Minibinder variants against F(420)H(2) dehydrogenase subunit C

A tryptophan on a target helix marked this site on archaeal F(420)H(2) dehydrogenase subunit C. The site also included a nearby glutamate, several strands and loops bearing nonpolar side chains. All structures and binding effects described here were computed rather than measured.

Target sequence: MTENTRMNEEQMAEKINAAFPEGITSIAISPRRIFMTINKDILLKLCNALKDEFGFEHVSCVCGVDMKTHFQTVYHISSYSNKVVAEIVVDNIPRDKPEVDSIAPLWGGANWHERETYDMYGIIFKGHPKMERILLQDDFGFFPLRKDYDVGRRVA

Starting binder, 93 residues: PSKADILRRLVSNKDYLVSHFGDEAYADEAKRIFKAAGDDDDKLIEAIKNFMAFAEKIAKEDPDFSLEDMRNSAIYKLAARVLEDNGLEVPHH

Folding the sequences together gives this model.
């Protein structure tokens, strides 16, 4: 009998959990969805595995979240072949050194999203081929989606 | 600069809008929605509401998008934050 190489979200979560015994803070599933909260240290290894072993082909979201004490980055990445979407949250990105590895070398679709996130939050994506401000001028001294950006002024 | 000023800058950048929507026609419509506002803050509020409705319509009708991804985007978040800063309720999931 020819084995089906297609993996559902339950099988995929099991394999990922076994492959990454450290660095996944939580992992959960729902129909055709897998949700992971991870340490930044495993992001690039996890994404390489998602690309090469689990057939993830498309990045539809890279965004930042300001948790006040720290940052998160959020990724929505799809495997069309397995009909699964992964939501990955990189937690506990330090506010005083807001850096995370870029996934743009793996999926070109992440390039613009990561630059946008840098522009808005000041989260630096290490290894991004062109990490510079693209929408806001370099002379801006601040990042507009940070929670401390907008503490006093509401009319302008 | 205000979040509204920054939002106006984003929506003036066609390359950004094409990159965000992946479609020049979608980008042109988004740009048209905001162009009607000019520098009028009340018209900007209306444009923001129309933009968010347009973005959600795309997310529901175009298989290349999802509502979650659209609502997580920086332009959508910035638009929502402008509404919130003006004491208005954000339509959300």
């Amino acid at each position: 009998m020819t084995e089906n190489t297609r993996m559902n979200e339950e099988q995929m979560a099991e394999k990922i959990n076994a492959a990454f015994p450290e660095g996944i803070t939580s992992i959960a599933i729902s129909p055709r969805r897998i949700f992971m909260t991870i340490n930044k240290d495993i992001l690039l290894k996890l994404c390489n595995a998602l690309k090469d072993e689990f057939g993830f082909e498309h990045v539809s979201c890279v965004c930042g979240v300001d948790m006040k004490t720290h940052f998160q980055t959020v990724y929505h990445i799809s495997s069309y072949s397995n009909k699964v979407v992964a939501e990955i949250v990189v937690d506990n990105i330090p506010r005083d050194k807001p850096e995370v590895d870029s996934i743009a070398p793996l999926w070109g679709g992440a390039n613009w999203h990561e630059r946008e996130t840098y522009d808005m939050y000041g989260i630096i994506f290490k290894g991004h081929p062109k990490m510079e401000r693209i929408l806001l001028q370099d002379d801006f001294g601040f990042f507009p989606l940070r929670k401390d950006y907008d503490v006093g002024r509401r009319v302008a | 600069p205000s979040k509204a000023d920054i939002l106006r800058r984003l929506v003036s950048n066609k390359d950004y809008l094409v990159s965000h929507f992946g479609d020049e026609a979608y980008a042109d419509e988004a740009k048209r929605i905001f162009k009607a506002a000019g520098d009028d803050d009340d018209k900007l509020i209306e444009a923001i509401k129309n933009f968010m409705a347009f973005a959600e319509k795309i997310a529901k009708e175009d298989p290349d998008f999802s509502l979650e991804d659209m609502r997580n985007s920086a332009i959508y978040k910035l638009a929502a934050r402008v509404l919130e800063d003006n004491g208005l309720e954000v339509p959300h999931h």

Each round was compared with the parent sequence, the best design up to that point.

In round 1, Ile75Thr left predicted binding about the same and was dropped. Either side chain, on binder helix 6, only grazed target Glu116, so there was probably little to lose.

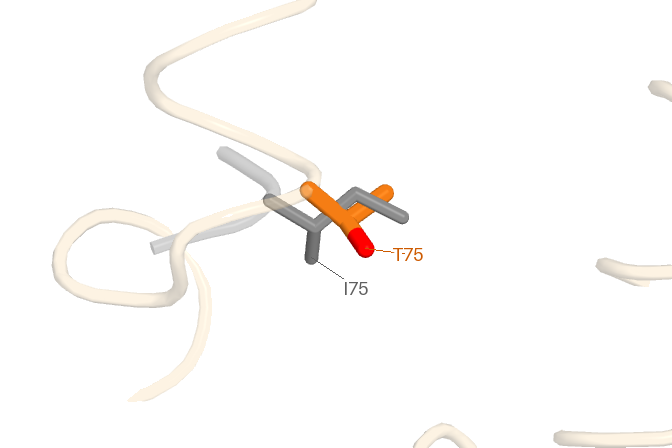
Ile75Thr, with the old side chain gray and the new one orange; target residues, blue in close-ups, were too distant to be drawn. In every panel, a dashed line is a polar contact in that particular model; some don't hold up in repeat predictions, and the text doesn't count them.

Ser2Phe, in round 2, was computed to be unfavorable. Serine in the binder's opening loop had brushed target Tyr149 and Ala156, whereas phenylalanine lay against target Arg153. That contact did not explain the setback.

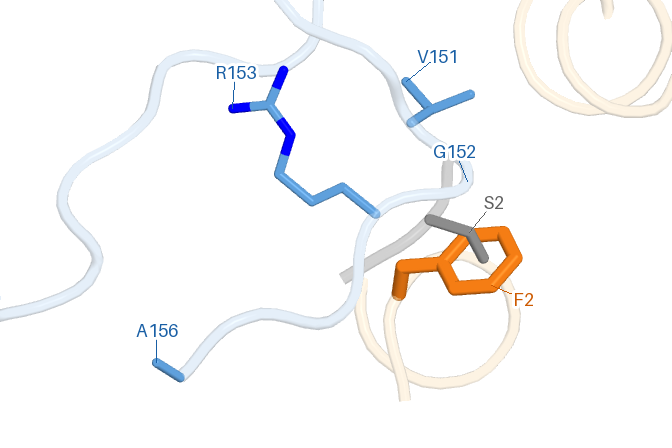
Ser2Phe with target Val151, Gly152, Arg153 and Ala156.

Round 3 brought Asp85Asn, which the calculation favored and which entered the parent sequence. Aspartate on helix 6 had scarcely reached target Arg154; the neutral amide rested on target Ala156. Elsewhere, binder Asp15 met target Trp112, and binder Ser19 and His20 hydrogen-bonded to target His113, so the benefit may have been indirect.

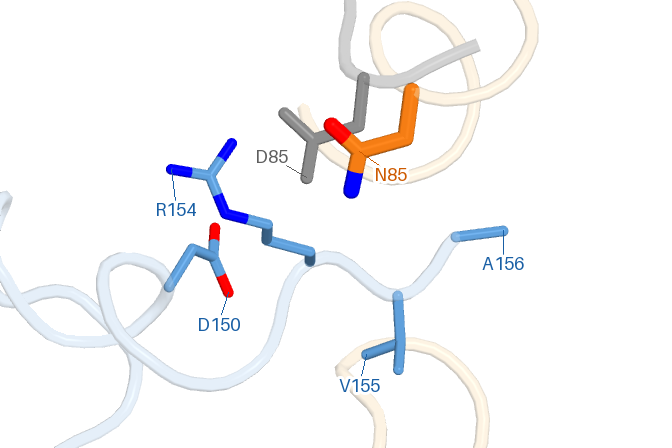
Asp85Asn with target Asp150, Arg154, Val155 and Ala156.

Ser73Asn made the round 4 design less likely to bind, by the model. This loop position stayed at the fringe of target Glu116, but the helix 2 contacts gained in round 3 disappeared. Their loss perhaps outweighed new packing elsewhere.

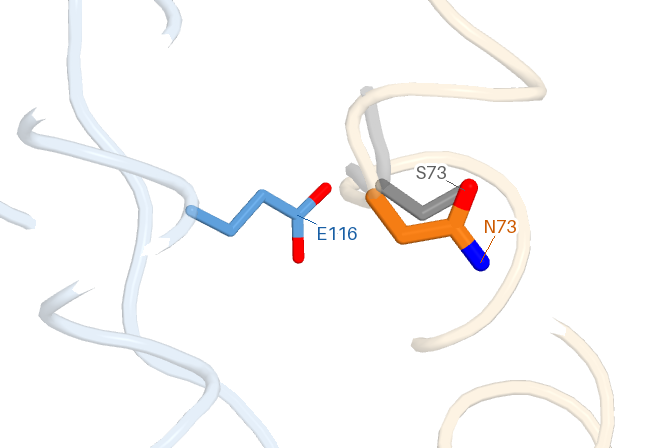
Ser73Asn with target Glu116.

Round 5 combined Lys3Leu and Ser19Phe, a pair computed to be favorable and carried forward. On helix 1, position 3 traded a salt bridge with target Asp150 for packing against target Pro144 and Tyr149. On helix 2, position 19 lost its backbone hydrogen bond to target His113, but the new ring lay against both that histidine and target Trp112. Either edit could have helped by burying nonpolar surface, and neither was tested alone.

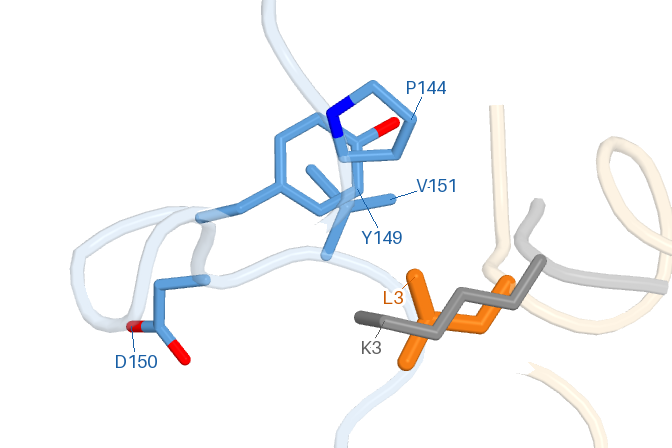
Lys3Leu with target Pro144, Tyr149, Asp150 and Val151.

The calculation was indifferent to Lys77Arg in round 6, and lysine stayed. Arginine preserved this helix 6 position's hydrogen bonds to the target's Gly64 backbone and Tyr121, along with its contact with target Leu145. It also reached target Cys63, but either long, positive donor apparently sufficed.

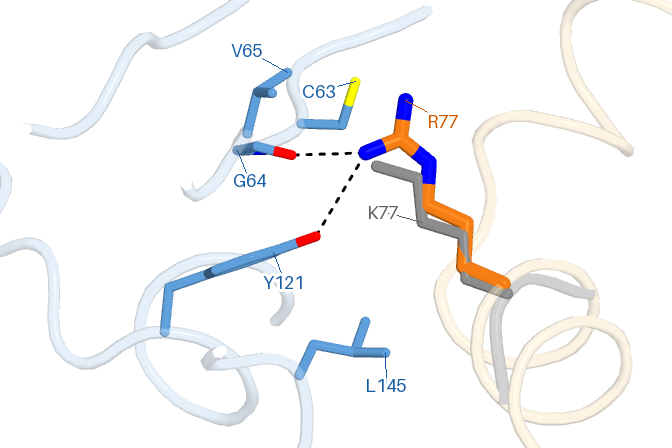
Lys77Arg with target Cys63, Gly64, Tyr121 and Leu145.

Arg9Gln, in round 7, was computed to be neutral and was not kept. Glutamine on helix 1 retained the hydrogen bond to the backbone of target Leu135 but lost arginine's packing against target Gln137 and Phe140, which therefore seemed dispensable.

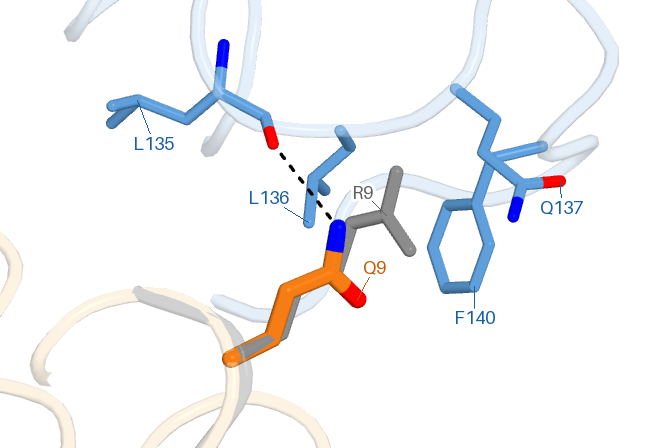
Arg9Gln with target Leu135, Gln137 and Phe140.

Phe19Ile and Lys77Asp, made together in round 8, were disfavored by the calculation. Isoleucine still met target Trp112 but no longer His113. Aspartate stayed against target Leu145 but lost the hydrogen bonds to target Gly64 and Tyr121. A short carboxylate cannot donate to a backbone carbonyl as lysine can, though the missing ring at binder position 19 may also have mattered.

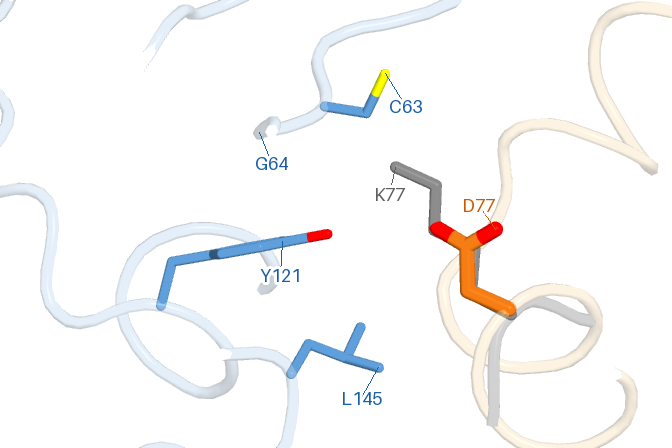
Lys77Asp with target Cys63, Gly64, Tyr121 and Leu145.

With Leu10Val, the round 9 design was more likely to bind, by the model, and became the parent sequence. The smaller helix 1 side chain kept its contact with target Leu135 and withdrew from target Met120. Binder Leu78 now met that methionine, while binder Asn13 and Asp15 reached target Leu135 and Trp112, respectively. Less bulk may have let the surrounding residues settle closer.

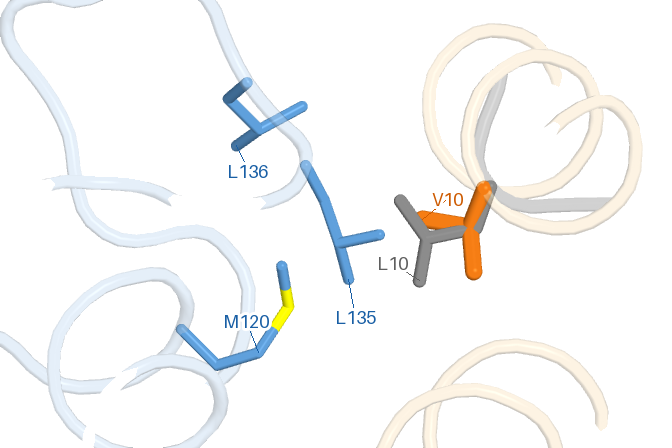
Leu10Val with target Met120, Leu135 and Leu136.

In round 10, Ala74Tyr was computed to be unfavorable. Alanine on helix 6 had sat against target Glu116 and Met120, with a backbone hydrogen bond to the glutamate. Tyrosine reached further, to target Cys63, Tyr121 and Leu145, and hydrogen-bonded to target Gly64 and Thr117. However, the original backbone bond vanished, as did packing by binder Asn13, Asp15 and His20. The ring probably wedged apart a closely fitted region.

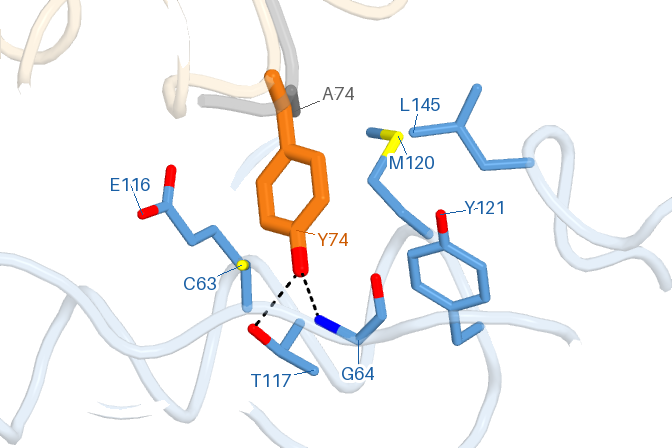
Ala74Tyr with target Gly64, Glu116, Thr117, Met120 and Tyr121.

Round 11 paired Pro1Gln with Ile6Phe, and the calculation strongly disfavored the result. Glutamine at the binder's tip kept the backbone hydrogen bond to target Tyr149 but lost proline's contact with target Phe140. On helix 1, isoleucine had fitted against target Phe140, Pro144 and Tyr149; phenylalanine kept Pro144 but otherwise shifted to target Met120, Leu135, Leu136 and Phe142. Binder His20 and Asp15 also lost their hold on target Glu116 and Trp112. Crowding was a plausible cause, although the two edits were not separated.

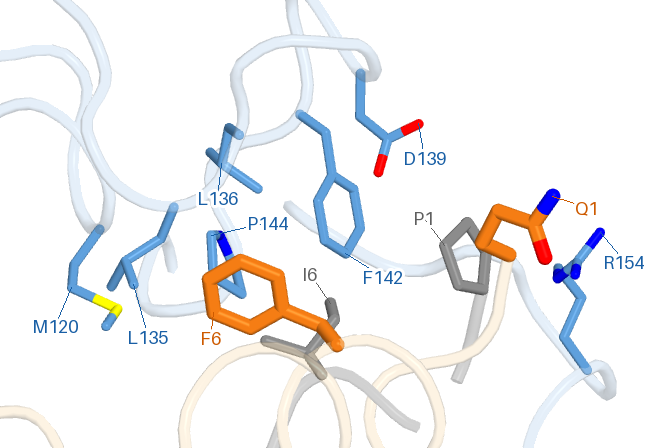
Ile6Phe and Pro1Gln with target Met120, Leu135, Leu136, Phe142 and Pro144.

Arg9Lys made no real difference to predicted binding in round 12 and was set aside. Lysine, like arginine, leaned on target Leu136, but it lacked the hydrogen bond to the backbone of target Leu135. That bond apparently contributed little.

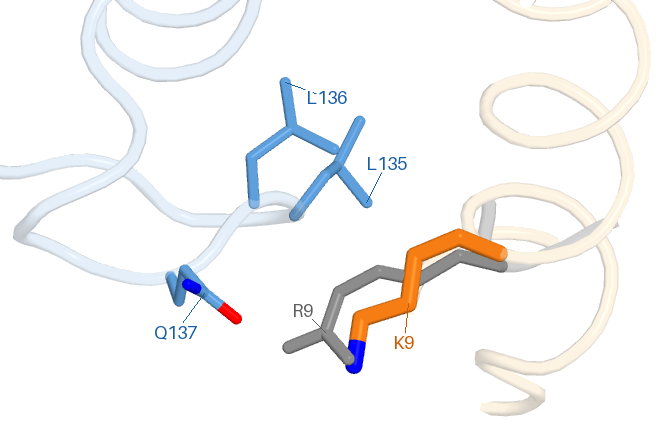
Arg9Lys with target Leu135, Leu136 and Gln137.

Ile6Asn, in round 13, left the binder less likely to bind, by the model. Asparagine still touched target Pro144 and formed a hydrogen bond to target Tyr149, but gave up packing against that tyrosine and target Phe140. A polar amide seemed a poor substitute for hydrocarbon among these rings.

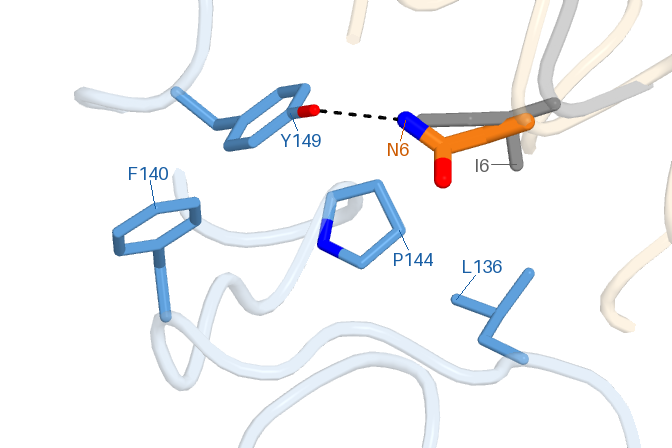
Ile6Asn with target Phe140, Pro144 and Tyr149.

In round 14, Asp15Asn was computed to be level with the parent sequence, which stood. Both side chains on helix 2 rested against target Trp112, suggesting that the charge was unimportant. A new salt bridge between binder Arg81 and target Asp150 brought no evident gain.

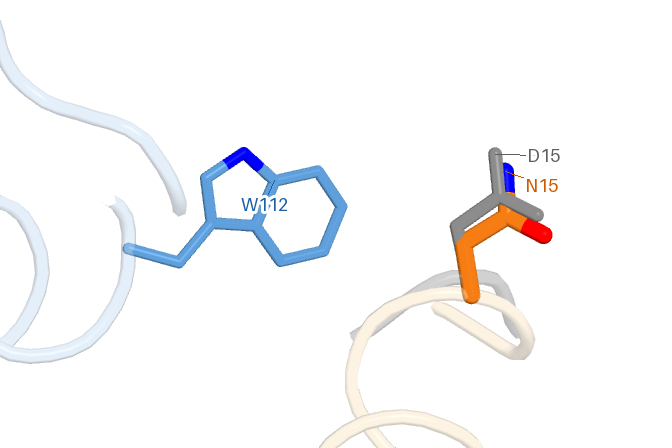
Asp15Asn with target Trp112.

Ile6Val was neither favored nor disfavored by the calculation in round 15, so isoleucine remained. Valine held on to target Pro144 and exchanged target Phe140 and Tyr149 for Leu136. A smaller branched side chain seemed adequate as long as it was nonpolar.

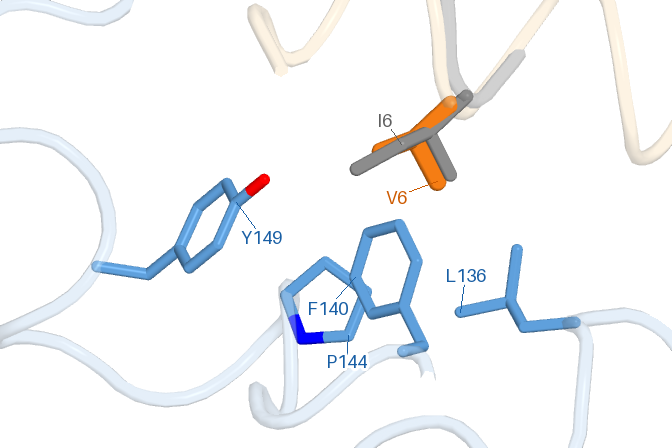
Ile6Val with target Leu136, Phe140, Pro144 and Tyr149.

Round 16 tried His20Arg, which left the design about as likely to bind, by the model, and was not retained. Histidine on helix 2 had touched and hydrogen-bonded to target Glu116. Arginine formed a salt bridge with it and a hydrogen bond to target His113, apparently an even trade.

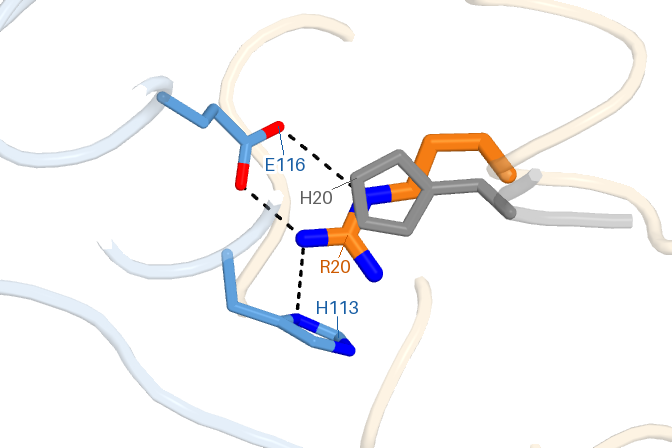
His20Arg with target His113 and Glu116.

Gly87Phe, in round 17, had no appreciable computed effect and was dropped. Neither residue at this binder loop position made lasting contact with the target, so the ring presumably had nothing to add.

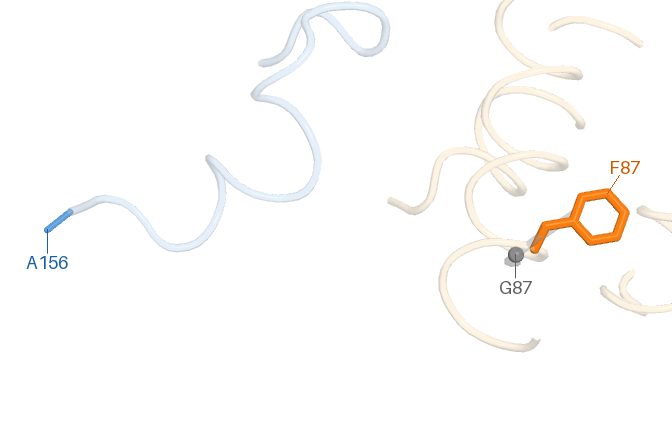
Gly87Phe with target Ala156.

In round 18, Asp69Val was computed to be neutral, leaving the parent sequence unchanged. Valine on helix 5 stayed against target Ser60 but lost aspartate's hydrogen bonds to that serine and target His76. Those bonds may only have repaid the cost of stripping water from a carboxylate.

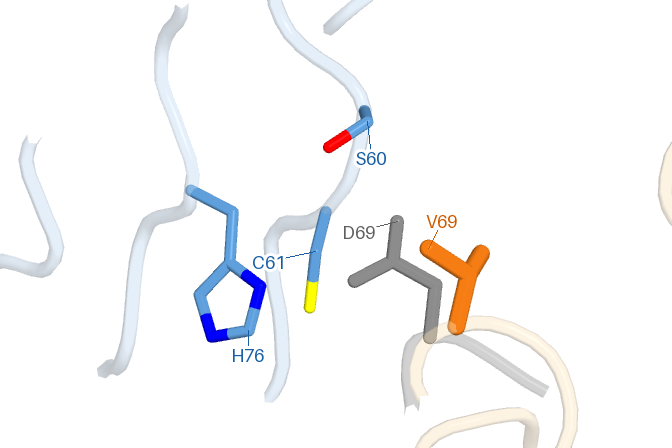
Asp69Val with target Ser60, Cys61 and His76.

The best design overall came from round 9 and carried Lys3Leu, Leu10Val, Ser19Phe and Asp85Asn. It was far more likely to bind than the starting binder, by the model, and its interface was predicted with confidence.

Final sequence: PSLADILRRVVSNKDYLVFHFGDEAYADEAKRIFKAAGDDDDKLIEAIKNFMAFAEKIAKEDPDFSLEDMRNSAIYKLAARVLENNGLEVPHH

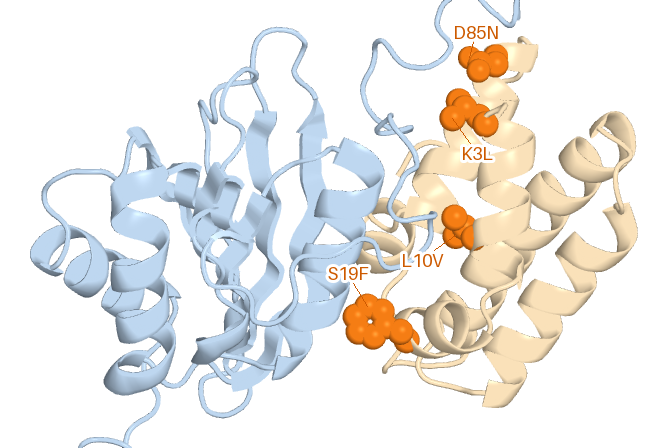
The final complex, with the target pale blue, the binder pale orange and the side chains that differ from the start as orange spheres.

The predictions favored modest nonpolar side chains on binder helix 1: isoleucine or valine at position 6 against target Pro144, and valine at 10 against target Leu135. Binder Leu3 beside target Tyr149 and binder Phe19 on target Trp112 and His113 were favored as a pair, and asparagine was preferred to aspartate at binder position 85. Target Glu116 was held by binder Tyr16, which was never varied, by histidine or arginine at 20, and by the backbone of a small residue at 74. Lysine or arginine at binder position 77 supplied a long donor for target Gly64 and Tyr121. Binder positions 9, 15, 69, 75 and 87 tolerated the edits tried.

The calculations argued against a polar amide at binder position 6, a bulky ring at 74, phenylalanine at 2 and asparagine at 73. Phe6 with Gln1, and Asp77 with Ile19, were disfavored as pairs, with the blame unresolved. Extra contacts from a larger side chain tended not to improve predicted binding when the rest of the interface loosened around it.